# Antibody edits against an acidic patch of a bacterial DUF5069 protein

A glutamate stands out on the target, a bacterial DUF5069 domain-containing protein. It lies in a helix rich in acidic residues, and all three heavy-chain CDRs of the starting antibody Fv converge on it. Every structure and binding effect described here is computed, not measured.

Target sequence: MKHYIWDSYFVELFDACVDEYDEGNQDFESWFSDEDQDFLKSIGCREREFFDFVEDNVTSGGENPTAITALLVAAVRRDYFLTIQKGVPSSNVIVPSELPAKTAELEGFVWLPRIMAKARAKLKGEMDADTMFCCGGDRAFLSKHDIHPADFLRVVWAAGDDDQKIVAYVKSRQS

Starting design: VH: EVQLQQSGAELVKPGASVKLSCTASGFSITEYSTHWVKQRPEKGLEWIGRINPKYGYIKYDPKFQDKATITADTSSNTAYLQLSSLTSEDTAVYYCAGIRGVPPGYWGQGTTLTVSS VL: DIQMTQSPASLSASVGETVTITCRASGNINNRLAWYQQKQGKSPQLLVYNANSLADGVPSRFSGSGSGTQYSLKINSLQPEDFGSYYCQHHYRLPYTFGGGTKLEIK

The predicted pose of the binder on its target:
Amino acid sequence: MKHYIWDSYFVELFDACVDEYDEGNQDFESWFSDEDQDFLKSIGCREREFFDFVEDNVTSGGENPTAITALLVAAVRRDYFLTIQKGVPSSNVIVPSELPAKTAELEGFVWLPRIMAKARAKLKGEMDADTMFCCGGDRAFLSKHDIHPADFLRVVWAAGDDDQKIVAYVKSRQS
Amino acid sequence: EVQLQQSGAELVKPGASVKLSCTASGFSITEYSTHWVKQRPEKGLEWIGRINPKYGYIKYDPKFQDKATITADTSSNTAYLQLSSLTSEDTAVYYCAGIRGVPPGYWGQGTTLTVSS
Amino acid sequence: DIQMTQSPASLSASVGETVTITCRASGNINNRLAWYQQKQGKSPQLLVYNANSLADGVPSRFSGSGSGTQYSLKINSLQPEDFGSYYCQHHYRLPYTFGGGTKLEIK
């Protein structure tokens, strides 16, 4: 797969899948040619992850998440996959019962423990098939604090296991 | 019972515009993508474009993008195809068809458009 | 955009014969190919979708096959009601273009 044009391939595939969803085909396993499947594997993206962004894009009227937001989130995951994981997918999967509750809080930030756990799983490609990073709840939290989803992933990556670096970042986005 | 009912035949002069209609019964047009297809006797079938009013997406074949305008009115359960700057090349039968995840299972009866001076 | 090349343009056959109509796509259409029958003065009717899935109510003497860029419609043991025009259309990515058609006539 050519690395120089991966972003063009992603956007073209995203637009084509928006059309599939909008036509009423929600059987996302039928969306992808063999070449598309190879592409998604090459960037550390599962078909369900791609579907989830397409679905939320279409059902929001194209505005949240945008195709560009999906690309930027995928770029961070791709970078982690290629540089840290050396292009080898993890065999681990975090199950939904292992995620912090939606009501959990850290330093007064409700949702923050949950989105941090989801961000770490997203970076590693260890999300359960039924769990989406950048879901509606995640976008509401991030929008409230004026944080782009891809920027949040970068901060979580840089912080490693140090939750307090993430808390400091979220606090810094307050005015 | 699911049906697509199209407007009646049109005879129009070159340079004019025409608006063809396709009314759904037995389902809401927000549940299907409505597609428009042109057929000339010697040219076969040509896909023009489609609309899904639920999310507001409209797509055209590039060769029809300056000729055709597709709209819908969900309150009347009706899709429309407007053709502008009519020429003899626009003389054709025009079909609407409903698609839900697979190719169209329901076709309208067709509307004959004749462009004649 | 993907273009569909359909052959033959016309075909004469007798009742009871088996015929095959082909379509070639200019690019891979991921088995998203439909076949339509159109009788004179009528709207098209779906026969096959996804290359080999028979639409409801279509007799089993119709079958579709193919993959990638090459697809076929086979009609076994032709019946009098099978004469008319046949079209392929890909339904992979917009625009959904049609083949040029095949007119099947009684010999």

Numbering is sequential along each chain, with no antibody scheme applied. Binder residues are marked heavy or light.

The glutamate is target E23. It hydrogen-bonds with heavy S33, heavy H35 and the backbone of heavy G101, while heavy R50 forms salt bridges with it and with target D19 and D22. The light chain covers target A16, E20 and the stretch from S30 to D36. Each trial is compared with the working design, the best one so far.

## Heavy Y57R and I99V

With heavy Y57R and I99V, predicted binding improves. In CDR-H2, heavy Y57 lies against target V18, D22 and V58. Arginine gives up V58, keeps the other contacts and adds a salt bridge to D22. Heavy 99 only grazes target E23 before and after, so charge pairing is the likelier cause, though it is not tested alone. Both edits are carried forward.

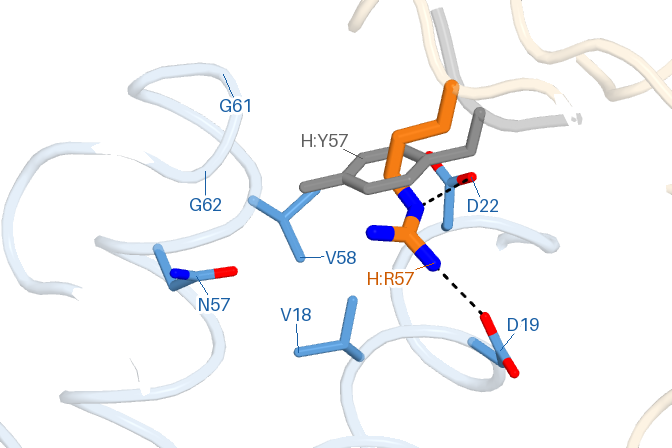
Heavy Y57R near target V18, D22 and V58, with the old side chain gray, the new one orange and target residues blue. Throughout, dashed lines are the polar contacts of just the one model drawn; only those that persist from model to model count as bonds in the text.

## Heavy V99P and light R93N

Heavy V99P and light R93N modify the binder, and its predicted affinity falls sharply. Light R93, in CDR-L3, rests on target A16 and forms a salt bridge with D36. The shorter, neutral asparagine does neither. Heavy P99 loses its slight contact with target E23, and the pose shifts. The lost charge or a proline-constrained CDR-H3 could be responsible.

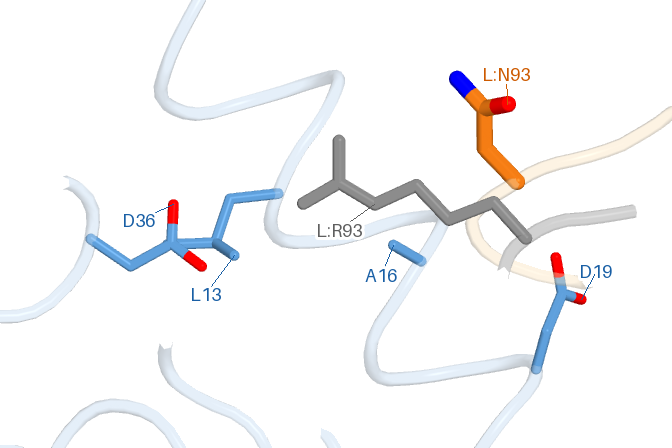
Light R93N with target A16, D19 and D36.

## Light Y92D and L94T

Light Y92D and L94T reduce predicted binding. Threonine replaces the leucine's packing against target D19 with hydrogen bonds. Light 92 makes only glancing contacts either way, but aspartate brings a negative charge near D19, and repulsion may outweigh the new bonds.

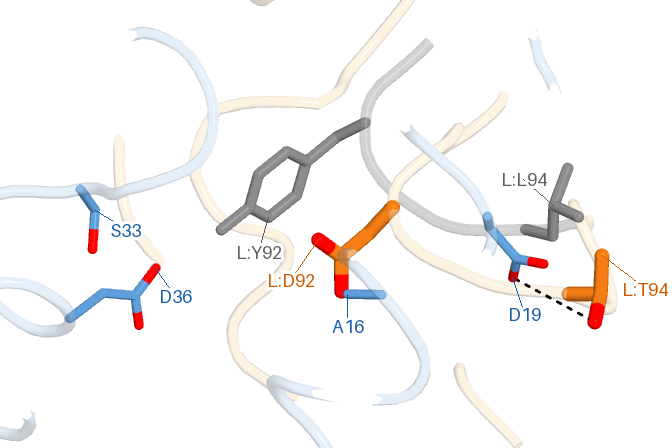
Light Y92D and L94T with target A16, D19, S33 and D36.

## Heavy R57Y, V99I and P104L

Heavy R57Y, V99I and P104L give a far worse prediction than the working design. Heavy Y57 regains target V58 and hydrogen-bonds to N57, but the D22 salt bridge goes, as does the backbone bond from heavy G101 to target E23. Beyond undoing the first trial, these edits remove a proline that has no steady target contact yet may help shape CDR-H3.

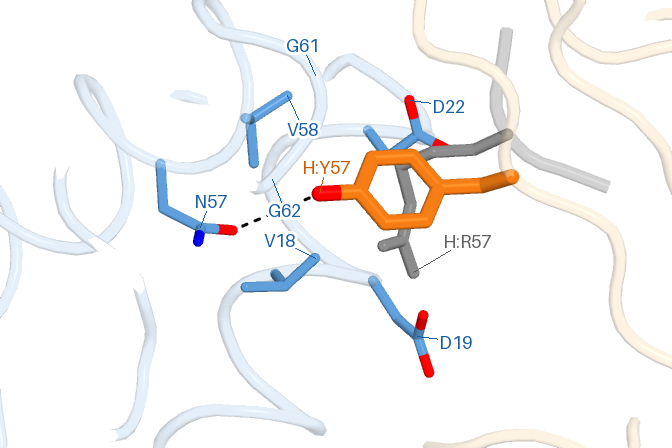
Heavy R57Y with target V18, D22, N57 and V58.

## Light Y92F

For light Y92F alone, modelled binding improves. The tyrosine brushes target E20, S33 and D36, and the phenylalanine brushes E20, S30, W31 and S33. Nearby, light N30 gains a hydrogen bond to the target F32 backbone and light R93 a salt bridge to E20. Removing the hydroxyl may let the ring and its neighbours settle more favorably. The edit is kept.

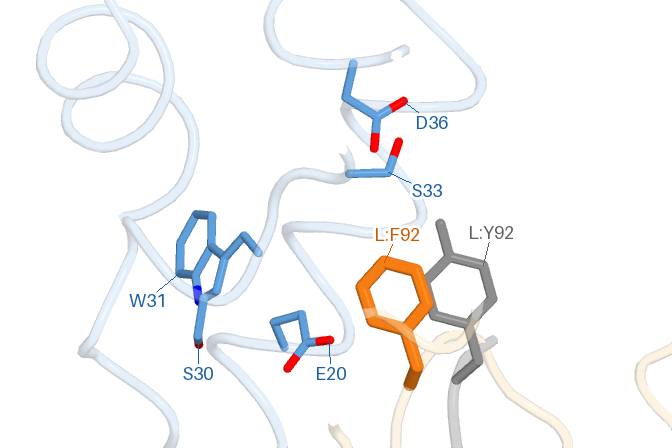
Light Y92F with target E20, S30, W31, S33 and D36.

## Heavy N52K, light N30Y and light H91R

Heavy N52K, light N30Y and light H91R make a stronger predicted binder. In CDR-L1, light N30 hydrogen-bonds to the backbone of target S30 and F32. Tyrosine instead lies along S33 and D34 and bonds to the D34 backbone. Light F92 now sits against target F32, although light R93 loses its bridge to E20.

Heavy K52 keeps the asparagine's packing and backbone bond at target D22 but loses the side-chain bond. Light R91 has no steady contact, where histidine grazed target E20. Both add positive charge, which plausibly suits this acidic surface. The credit cannot be divided, and all three edits join the working design.

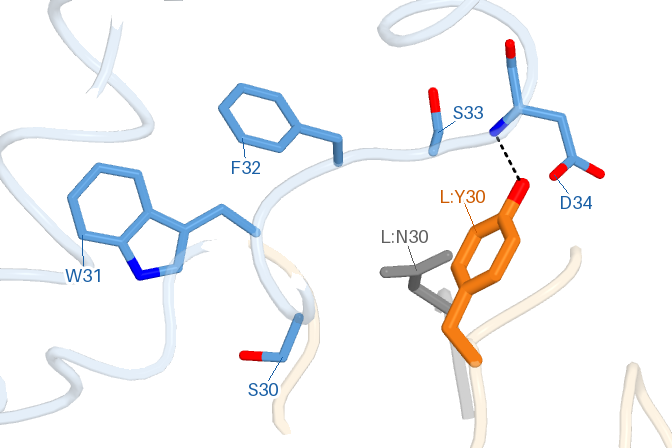
Light N30Y with target S30, F32, S33 and D34.

## Light Y30H and F92Y

With light Y30H and F92Y, predicted binding deteriorates. The smaller histidine keeps target S33 but loses D34. Light Y92 hydrogen-bonds to the backbone of target W31 and S33 but no longer rests on F32 or S33, and light R32 loses its bond to the target S30 backbone. The new polar contacts apparently fail to repay these losses.

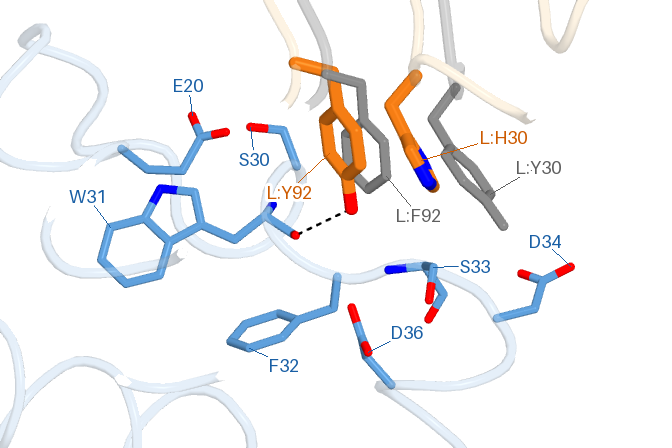
Light F92Y and Y30H with target W31, F32, S33 and D34.

## Heavy Y55W, heavy V102S and light R91K

Under heavy Y55W, heavy V102S and light R91K, predicted affinity holds about steady. Like tyrosine, heavy W55 covers target V58 and G61. It adds T59 but loses a hydrogen bond to the V58 backbone, perhaps an even trade. The other two positions have no steady target contact before or after. The edits are not kept.

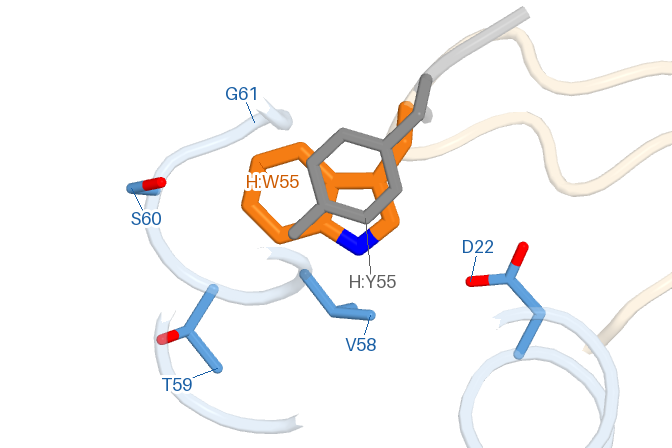
Heavy Y55W with target V58, T59 and G61.

## Light R32V and Y96T

Light R32V and Y96T greatly reduce predicted binding. Light R32 forms a salt bridge with target E20 and a hydrogen bond to the S30 backbone. Valine can make neither, and meets target G24 in a different pose. Light T96 also loses the tyrosine's faint contact with target E23.

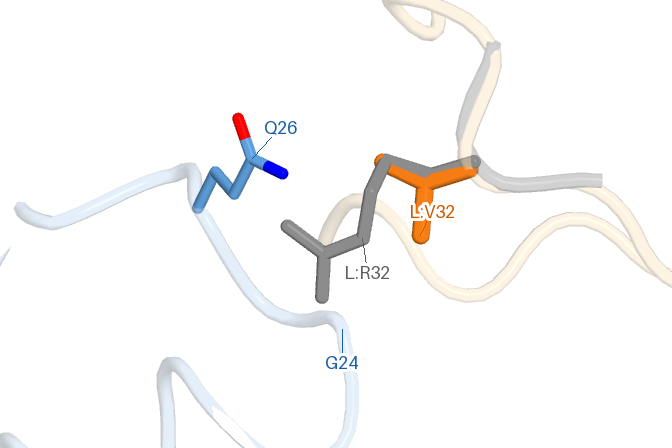
Light R32V with target G24 and Q26, the old binder laid onto the new pose.

## Heavy R57Q and light Y30F

The prediction for heavy R57Q and light Y30F is far worse. Neutral glutamine loses target V18 and the D22 salt bridge, while phenylalanine, lacking the hydroxyl, leaves S33 and D34. The pose shifts, and heavy S33 and H35 release target E23. New salt bridges from heavy K52 to target D19 and D22 do not appear to compensate.

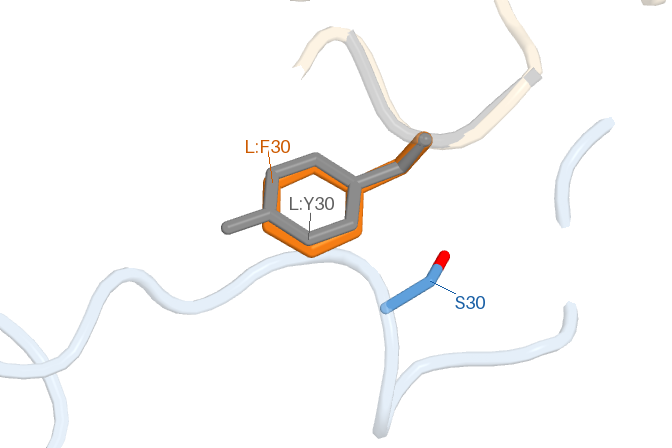
Light Y30F with target S30, the old binder laid onto the new pose.

## Light Y30F and R32S

With light Y30F and R32S, computed binding worsens sharply. The antibody takes a different pose, with light F30 grazing target Q26 and light S32 bonding to the G24 backbone. Their former contacts with target E20, S30, S33 and D34 are gone, suggesting that CDR-L1 helps set the orientation.

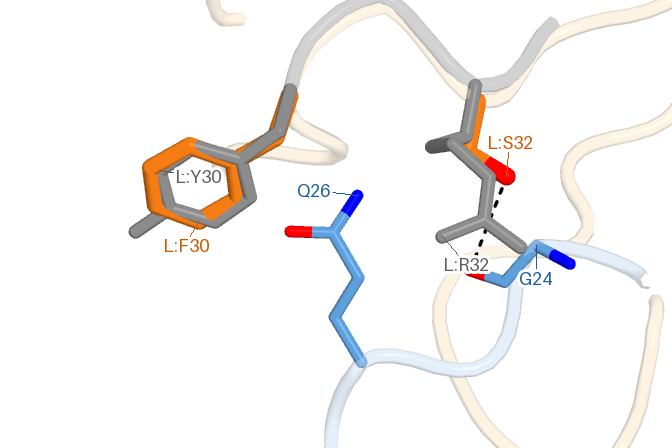
Light R32S and Y30F with target G24 and Q26, the old binder laid onto the new pose.

## Light R32P

Light R32P leaves a weaker predicted binder. The links to target E20 and S30 again give way to contact with G24 in a different pose. Proline may also bend the loop, but valine, serine and proline all accompany a changed pose, which points to the missing arginine.

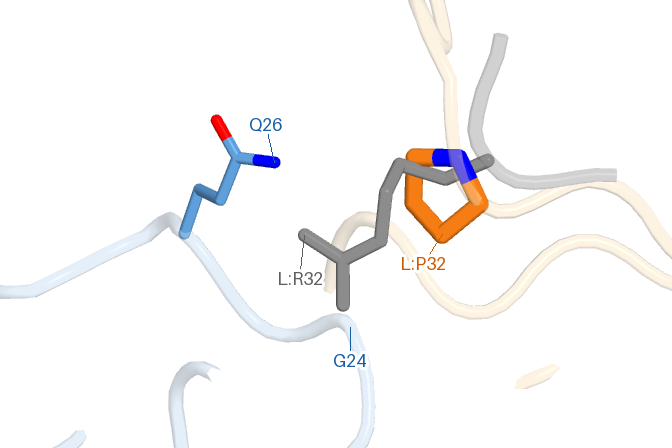
Light R32P with target G24 and Q26, the old binder laid onto the new pose.

## Heavy R57F and R100K

With heavy R57F and R100K, predicted binding deteriorates greatly. Heavy F57 loses target V18 and the D22 salt bridge and only skims D15. Heavy 100 stays marginal, moving from target E23 to D22. The pose shifts and heavy S33 and H35 lose E23, as in the glutamine trial, which suggests that heavy R57 helps hold the alignment.

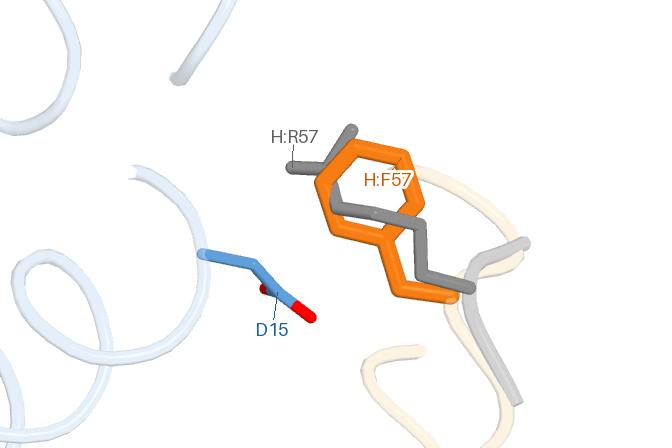
Heavy R57F with target D15, the old binder laid onto the new pose.

## Heavy R100G and light F92Y

Heavy R100G and light F92Y lower the expected affinity. Glycine removes a positive charge and a slight contact with target E23. Light Y92 again trades packing for hydrogen bonds to the target W31 and S33 backbone. Light R32 loses target S30, and light Y30 no longer lies against D34. The recurring pattern suggests that the hydroxyl disturbs neighbouring contacts.

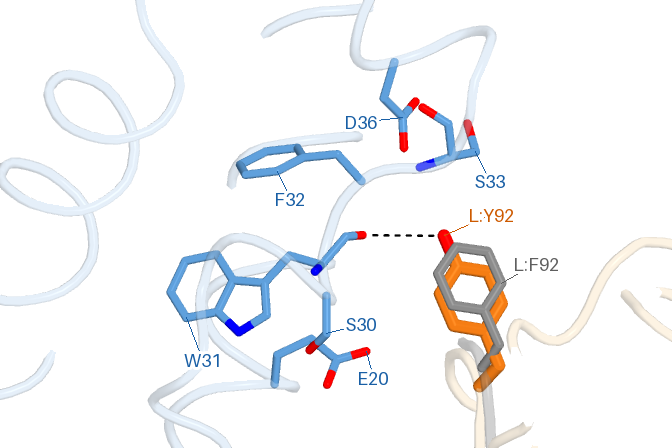
Light F92Y with target S30, W31, F32 and S33.

## Heavy R50Y and light L94H

Heavy R50Y and light L94H leave predicted binding greatly reduced. Both new side chains hydrogen-bond to target D19, but tyrosine cannot replace the arginine's salt bridges to D19, D22 and E23. The pose shifts, and heavy S33 and H35 lose E23. Heavy K52 pairs with target D19 and D22, apparently a poor substitute for the central arginine.

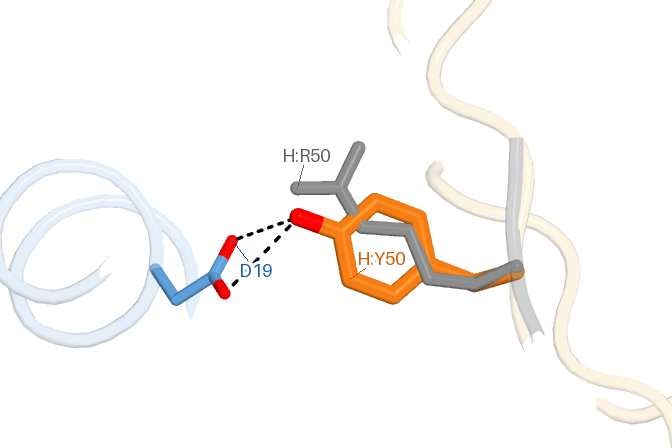
Heavy R50Y with target D19, the old binder laid onto the new pose.

## Heavy R100N, light Y30H and light R93F

Heavy R100N, light Y30H and light R93F are predicted to bind far worse. Light F93 keeps target A16 and reaches E12, but loses the D36 salt bridge and the W31 backbone bond. In a shifted pose, light H30 moves to target Y9 and D36, and heavy K59 loses its bridge to D15. Heavy N100 remains peripheral. Removing two arginines probably weakens attraction to the acidic site.

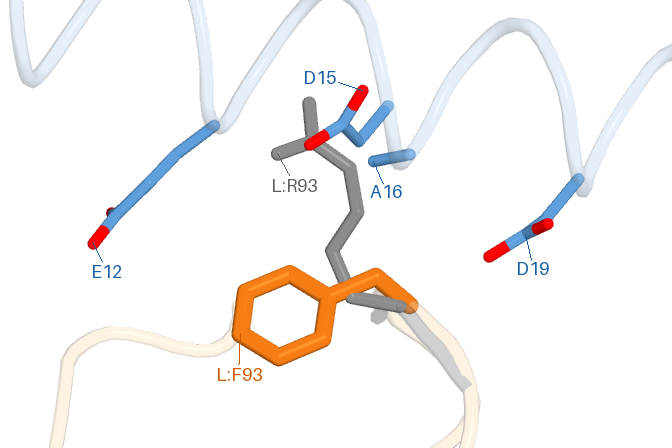
Light R93F with target E12, A16 and D19, the old binder laid onto the new pose.

## What the target wants from a binder

The best design carries heavy N52K, Y57R and I99V with light N30Y, H91R and Y92F. Its predicted binding is far better than the start's, and its modelled interface is confident.

Final design: VH: EVQLQQSGAELVKPGASVKLSCTASGFSITEYSTHWVKQRPEKGLEWIGRIKPKYGRIKYDPKFQDKATITADTSSNTAYLQLSSLTSEDTAVYYCAGVRGVPPGYWGQGTTLTVSS VL: DIQMTQSPASLSASVGETVTITCRASGNIYNRLAWYQQKQGKSPQLLVYNANSLADGVPSRFSGSGSGTQYSLKINSLQPEDFGSYYCQHRFRLPYTFGGGTKLEIK

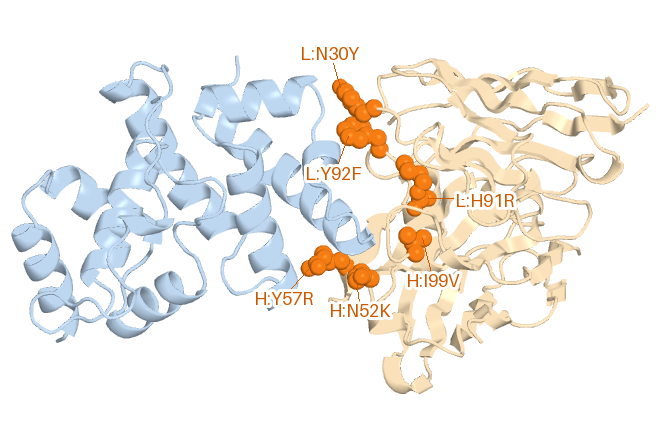
The final complex, with the target pale blue, the binder pale orange and side chains that differ from the start as orange spheres.

The predictions favor long, positively charged side chains facing the target's carboxylates: heavy R50 at D19, D22 and E23, heavy R57 at D22, heavy K59 at D15 and D19, light R32 at E20 and light R93 at D36. They also favor keeping the hydrogen bonds from heavy S33, H35 and G101 to target E23.

At the edges they favor aromatic rings: phenylalanine at light 92 against target W31 to S33, tyrosine at light 30 against target S33 and D34, and tyrosine or tryptophan at heavy 55 over target V58 and G61.

They disfavor neutral replacements for the salt-bridging arginines, a hydroxyl or negative charge at light 92, and trading packing for extra hydrogen bonds. Only light Y92F and R32P are tested alone, so the other preferences are inferred from combined edits and modelled contacts.